Scientist: The target is a bacterial HIRAN domain-containing protein, with this sequence: MAVRAQRLIELHHSPVAGFQYHQGETVWSMLQTGMSLDLVREPDNAFDACAVRVDWQGHKLGYVPRTDNVFTCHLLDHGERVSAKILTLQTGNNPWDRIEIALFLAP

The starting minibinder is: SREEAFEEFMRRFRRIFRWGGSPHSEKLIRRLARLIEQLGIDPEDVMRLFEKAERVFGKDPEELFFTAALQMIKRARARERQ

Colleague: Every structure and outcome here is a computer prediction, not a laboratory measurement.

Scientist: The first variant changes the binder's Arg31 to Gln and Asp42 to Glu. What do the original residues touch?

Colleague: Arg31 rests against target His12, hydrogen-bonds to it and forms a salt bridge with target Asp68. Asp42, in a loop, has no lasting contact. The variant is predicted to bind far worse, with no reliable placement on the target. Losing arginine's positive charge is a plausible cause.

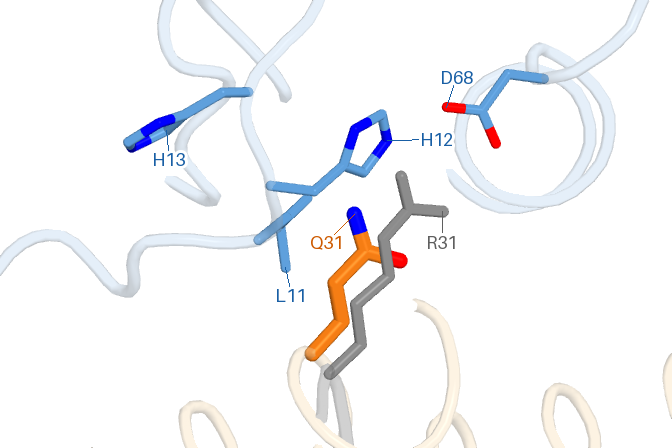
Arg31 to Gln overlaid on the earlier pose near target His12 and Asp68, with the old side chain gray, the new one orange and target residues blue. In every panel, a dashed line is a polar contact in that particular model; only those that persist from model to model count as bonds in the text.

Scientist: What about Arg31 to Asn with Ile73 to Tyr?

Colleague: In helix 4, Ile73 lies against target Leu105. This pair is a much poorer predicted binder, and its position is uncertain. Asparagine is short and neutral, while tyrosine may crowd the leucine, so either could be responsible.

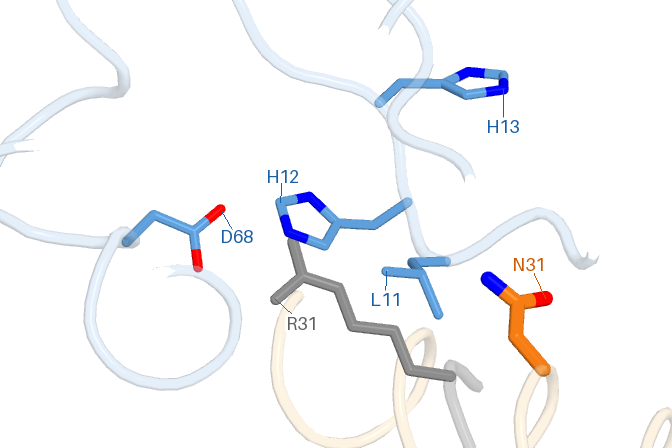
Arg31 to Asn overlaid on the earlier pose near target His12 and Asp68.

Scientist: And Glu62 to Ile with Phe65 to Trp, both in helix 4?

Colleague: Glu62 grazes target Val70, and Phe65 meets target Phe71. The substitutions are expected to hurt badly. No dependable complex emerges, perhaps because tryptophan's larger ring fits poorly beside that phenylalanine.

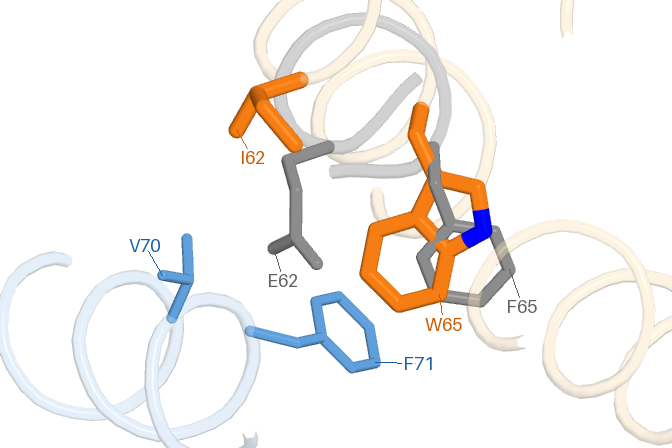
Phe65 to Trp and Glu62 to Ile, with target Val70 and Phe71.

Scientist: How about Phe66 to Tyr and Leu70 to Asn?

Colleague: Phe66 sits against the target helix bearing Phe71, His74, Leu75 and His78, and Leu70 also touches that His78. The variant is predicted to bind far worse, without a trustworthy arrangement. Both substitutions bring polar groups to a largely nonpolar patch, where shedding water is probably costly.

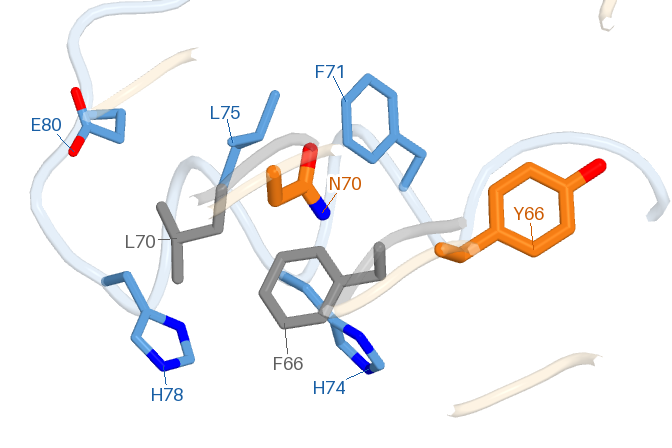
Phe66 to Tyr and Leu70 to Asn overlaid on the earlier pose near target Phe71, His74, Leu75 and His78.

Scientist: Suppose we take Phe66 to Leu, along with Gln38 to Gly.

Colleague: Gln38, in helix 2, touches target Ile9 and Glu10 and hydrogen-bonds to the latter's backbone. This variant is predicted to bind better and becomes the running best. Gly38 only brushes target Ile9, while Leu66 retains target Phe71 and His74. Binder Leu35 now reaches target Phe71, Leu70 moves from target His78 to His74, and Ile73 gains target Glu80. Smaller side chains may let the helices settle differently, though neither substitution can be credited alone.

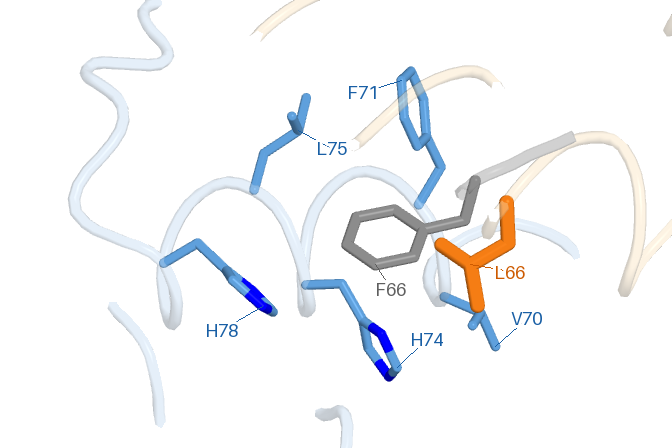
Phe66 to Leu, with target Val70, Phe71, His74, Leu75 and His78.

Scientist: From there, what if Arg31, Leu35 and the binder's own Glu80 all go to Lys?

Colleague: Arg31 still holds target His12 and Asp68, Leu35 touches target Phe71, and binder Glu80 hydrogen-bonds to target Gln6. The result is a far poorer predicted binder with no clear docking position. Lysine keeps the charge at 31 but lacks arginine's flat, hydrogen-bonding tip, and at 35 it probably puts a charge among nonpolar residues.

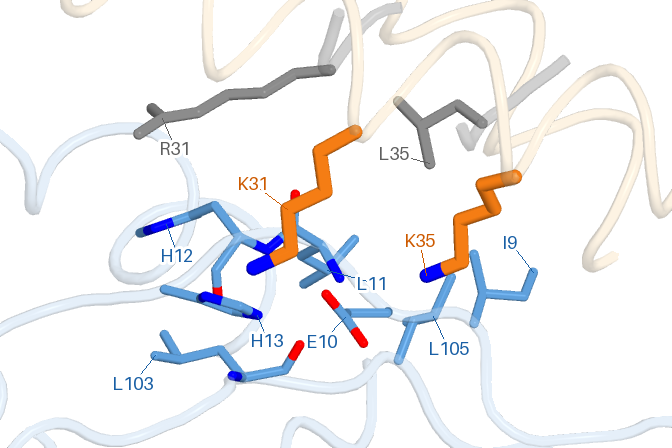
Arg31 to Lys and Leu35 to Lys overlaid on the earlier pose near target Ile9, Leu11, His12 and Leu105.

Scientist: What happens with Gly38 to Tyr, Ile73 to Ala and Arg77 to Gln?

Colleague: Gly38 skims target Ile9, and Ile73 contacts target Glu80 and Leu105. Arg77 makes a salt bridge with target Glu80, hydrogen-bonds to the target's Ala106 backbone and leans on its Pro107. These substitutions are expected to hurt greatly, and the placement becomes unreliable. Added bulk at 38, lost bulk at 73 and lost charge at 77 could each contribute.

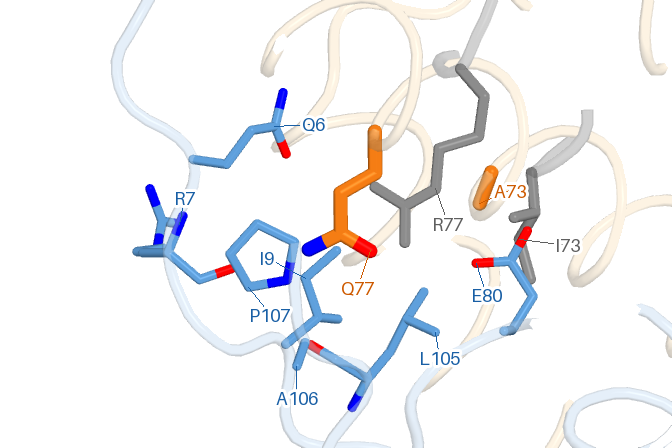
Arg77 to Gln and Ile73 to Ala overlaid on the earlier pose near target Glu80, Leu105, Ala106 and Pro107.

Scientist: How does Arg31 to Gln fare alongside Pro23 to Ser?

Colleague: Pro23 has no stable target contact, while Arg31 has the partners already described. The variant is predicted to bind worse. Ser23 stays clear, and Gln31 touches target His12 and Phe71 but lacks the hydrogen bond and salt bridge. New contacts elsewhere, including binder Lys27 with target Thr67, apparently fail to compensate.

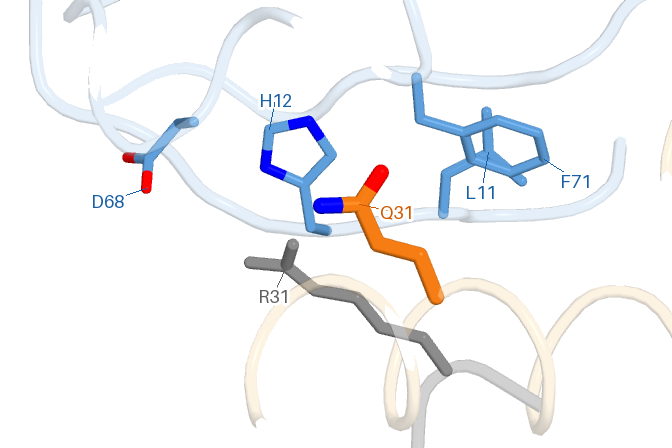
Arg31 to Gln, with target Leu11, His12, Asp68 and Phe71.

Scientist: What of Arg30 to Gln, Leu35 to Val and Leu70 to Ile?

Colleague: Arg30 makes no regular contact, Leu35 meets target Phe71, and Leu70 meets target His74. This is a better predicted binder, so all three carry forward. Gln30 remains free, Val35 touches target Phe71 and Leu105, and Ile70 spans target His74, Leu75 and His78. Binder Leu28 and Arg31 pick up target Phe71 as Phe65 and Ala69 release it. Branching nearer the backbone may suit this surface, but the contributions cannot be separated.

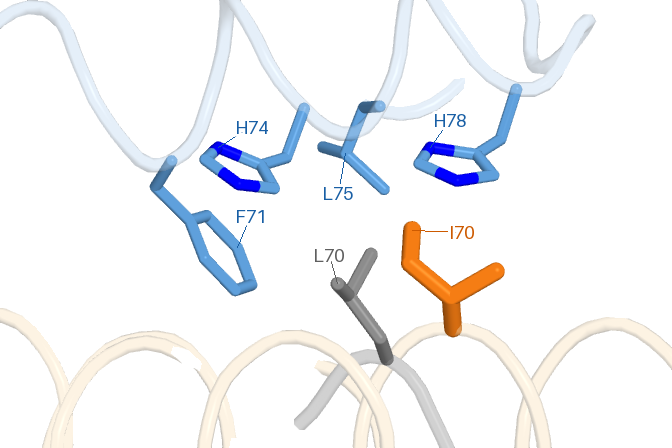
Leu70 to Ile, with target Phe71, His74, Leu75 and His78.

Scientist: And Glu4 to Pro with His24 to Ile?

Colleague: Glu4, in helix 1, has no persistent contact, and His24 lightly touches target Thr67 and Val70. The pair is expected to hurt. Neither replacement engages the target steadily. Proline might disturb the helix, but the contacts explain little.

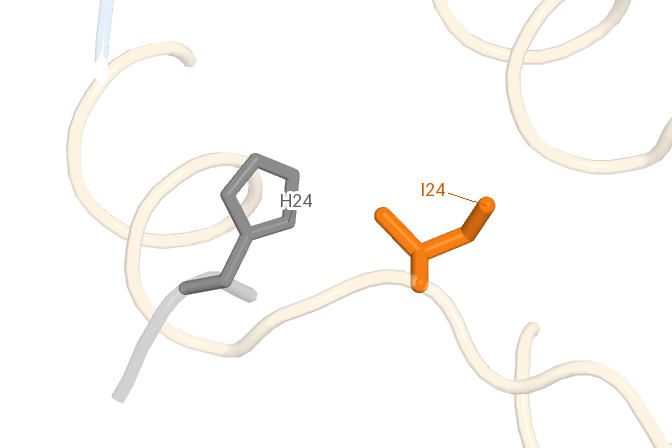
His24 to Ile, with the earlier binder overlaid on the new pose and no target residue close enough to draw.

Scientist: What about Leu28 to Val with Arg77 to His?

Colleague: Leu28 rests on target Val70 and Phe71, and Arg77 ties together target Glu80, Ala106 and Pro107. The variant is predicted to bind much worse, leaving its position unresolved. Both replacements are shorter and histidine is mostly uncharged, which may weaken both patches.

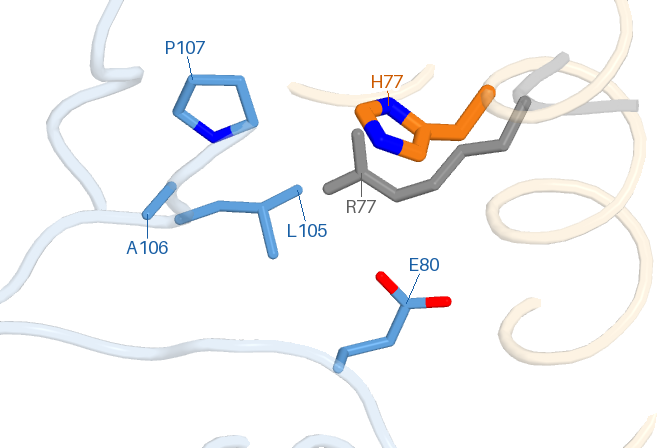
Arg77 to His overlaid on the earlier pose near target Glu80, Leu105, Ala106 and Pro107.

Scientist: How do Asp42 to Glu and Gly58 to Pro compare?

Colleague: Both are loop positions without sustained target contact. The substitutions are expected to help, and this becomes the running best. The new residues also stay off the target, so contacts offer no explanation, though proline might stiffen its loop. Glu42 was in the first variant too, which points suspicion there toward Gln31.

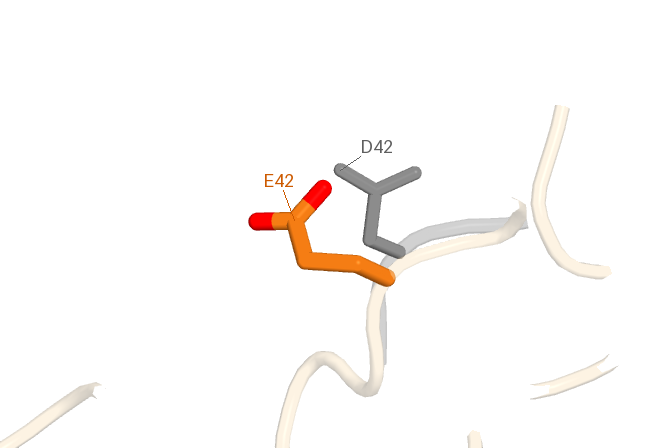
Asp42 to Glu, with no target residue close enough to draw.

Scientist: Now take Trp19 to Glu, Arg31 to Gln and Arg75 to His.

Colleague: Of these, only Arg31 consistently engages the target, at His12, Asp68 and Phe71. This is a poorer predicted binder. Glu19 and His75 remain uninvolved, and Gln31 again keeps the ring contacts but loses the polar ones. Binder Lys27 takes over the salt bridge to target Asp68, which suggests that a nearby positive charge may not replace everything arginine does.

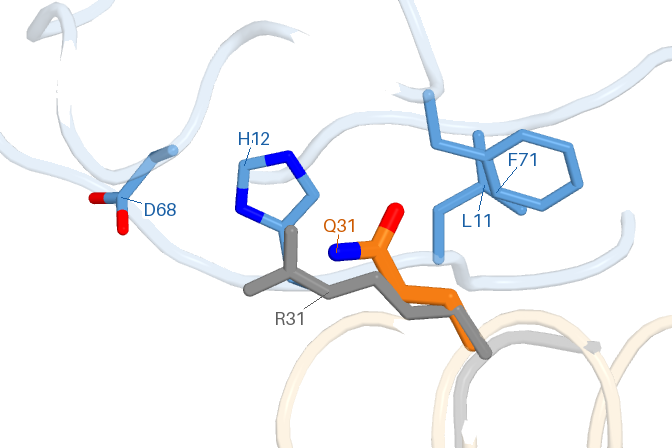
Arg31 to Gln, with target Leu11, His12, Asp68 and Phe71.

Scientist: What about Leu32 to Ile, Glu62 to Phe and Arg77 to Tyr?

Colleague: Leu32 just reaches target Phe71, and Glu62 grazes target Val70. Arg77 pairs with target Glu80 and now hydrogen-bonds to the target backbone at both Ala106 and Pro107. The trio is expected to hurt severely, and no convincing complex forms. Tyrosine cannot make that salt bridge, a likely cost, although the other substitutions may matter.

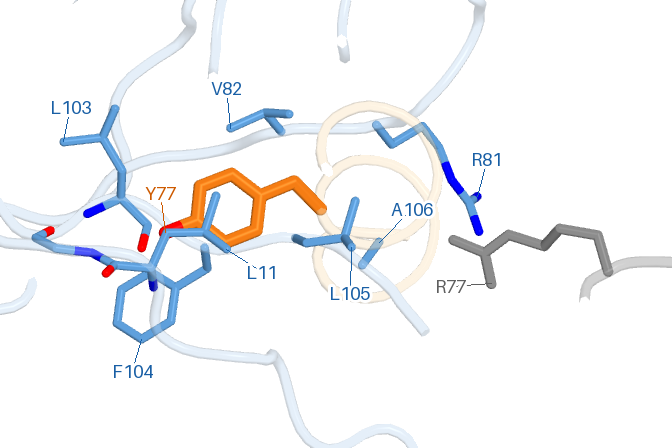
Arg77 to Tyr overlaid on the earlier pose near target Leu103, Phe104, Leu105 and Ala106.

Scientist: And Arg77 to Lys, with Gly38 to Leu and Leu39 to Phe?

Colleague: Besides those Arg77 contacts, Gly38 brushes target Ile9, and Leu39 touches target Ile9 and Pro107. The variant is predicted to bind worse. Lys77 keeps the salt bridge but loses the hydrogen bond to target Pro107. Leu38 adds no contact, Phe39 trades target Pro107 for Leu105, and binder Val35 loses target Phe71 and Leu105. The extra bulk may lift helix 2 away.

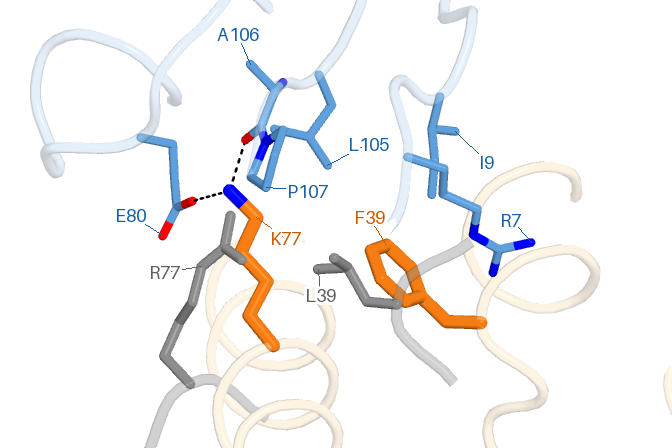
Arg77 to Lys and Leu39 to Phe, with target Ile9, Glu80, Leu105, Ala106 and Pro107.

Scientist: How about His24 to Ile with the binder's Phe9 to Ile?

Colleague: His24 glances off target Thr67 and Val70, while Phe9, in helix 1, has no steady partner on the target. This is a poorer predicted binder. Neither isoleucine holds a target contact, and binder Glu63 and Lys74 lose contacts with target His74 and His78, respectively. The effect may be indirect, and although both Ile24 variants fall behind, neither isolates it.

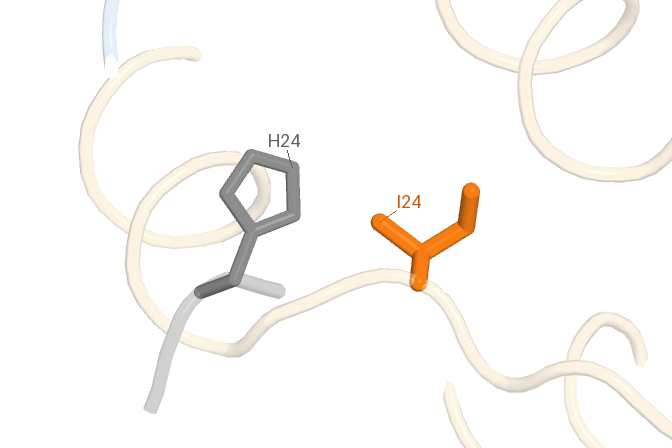
His24 to Ile, with the earlier binder overlaid on the new pose and no target residue close enough to draw.

Scientist: Which design is best overall?

Colleague: The one combining Gln30, Val35, Gly38, Glu42, Pro58, Leu66 and Ile70. It is predicted to bind far better than the start, with a confidently modelled interface. Its sequence is: SREEAFEEFMRRFRRIFRWGGSPHSEKLIQRLARVIEGLGIEPEDVMRLFEKAERVFPKDPEELFLTAAIQMIKRARARERQ

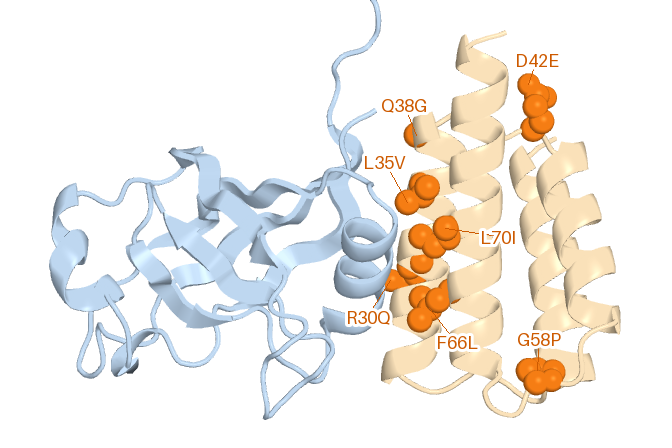
The final complex, with the target pale blue, the binder pale orange and side chains that differ from the start as orange spheres.

Scientist: So what does this target want from a binder?

Colleague: The predictions favor a nonpolar center flanked by arginines. Moderately sized aliphatic side chains, the binder's Leu28, Val35, Leu39, Leu66 and Ile70, cover target Ile9, Val70, Phe71, Leu75 and Leu105. Binder Arg31 engages target His12 and Asp68, while Arg77 engages target Glu80 and the backbone at Ala106 and Pro107. Polar support comes from binder Arg34 at the target's Glu10 backbone, Glu63 at target His74, and Lys74 at target His78 and Glu80.

Since every substitution comes with others, single-position lessons remain inferences. Still, the predictions argue against replacing either arginine, even with lysine, against polar or charged groups at binder positions 35, 66 and 70, and against added bulk at 38, 39 and 65.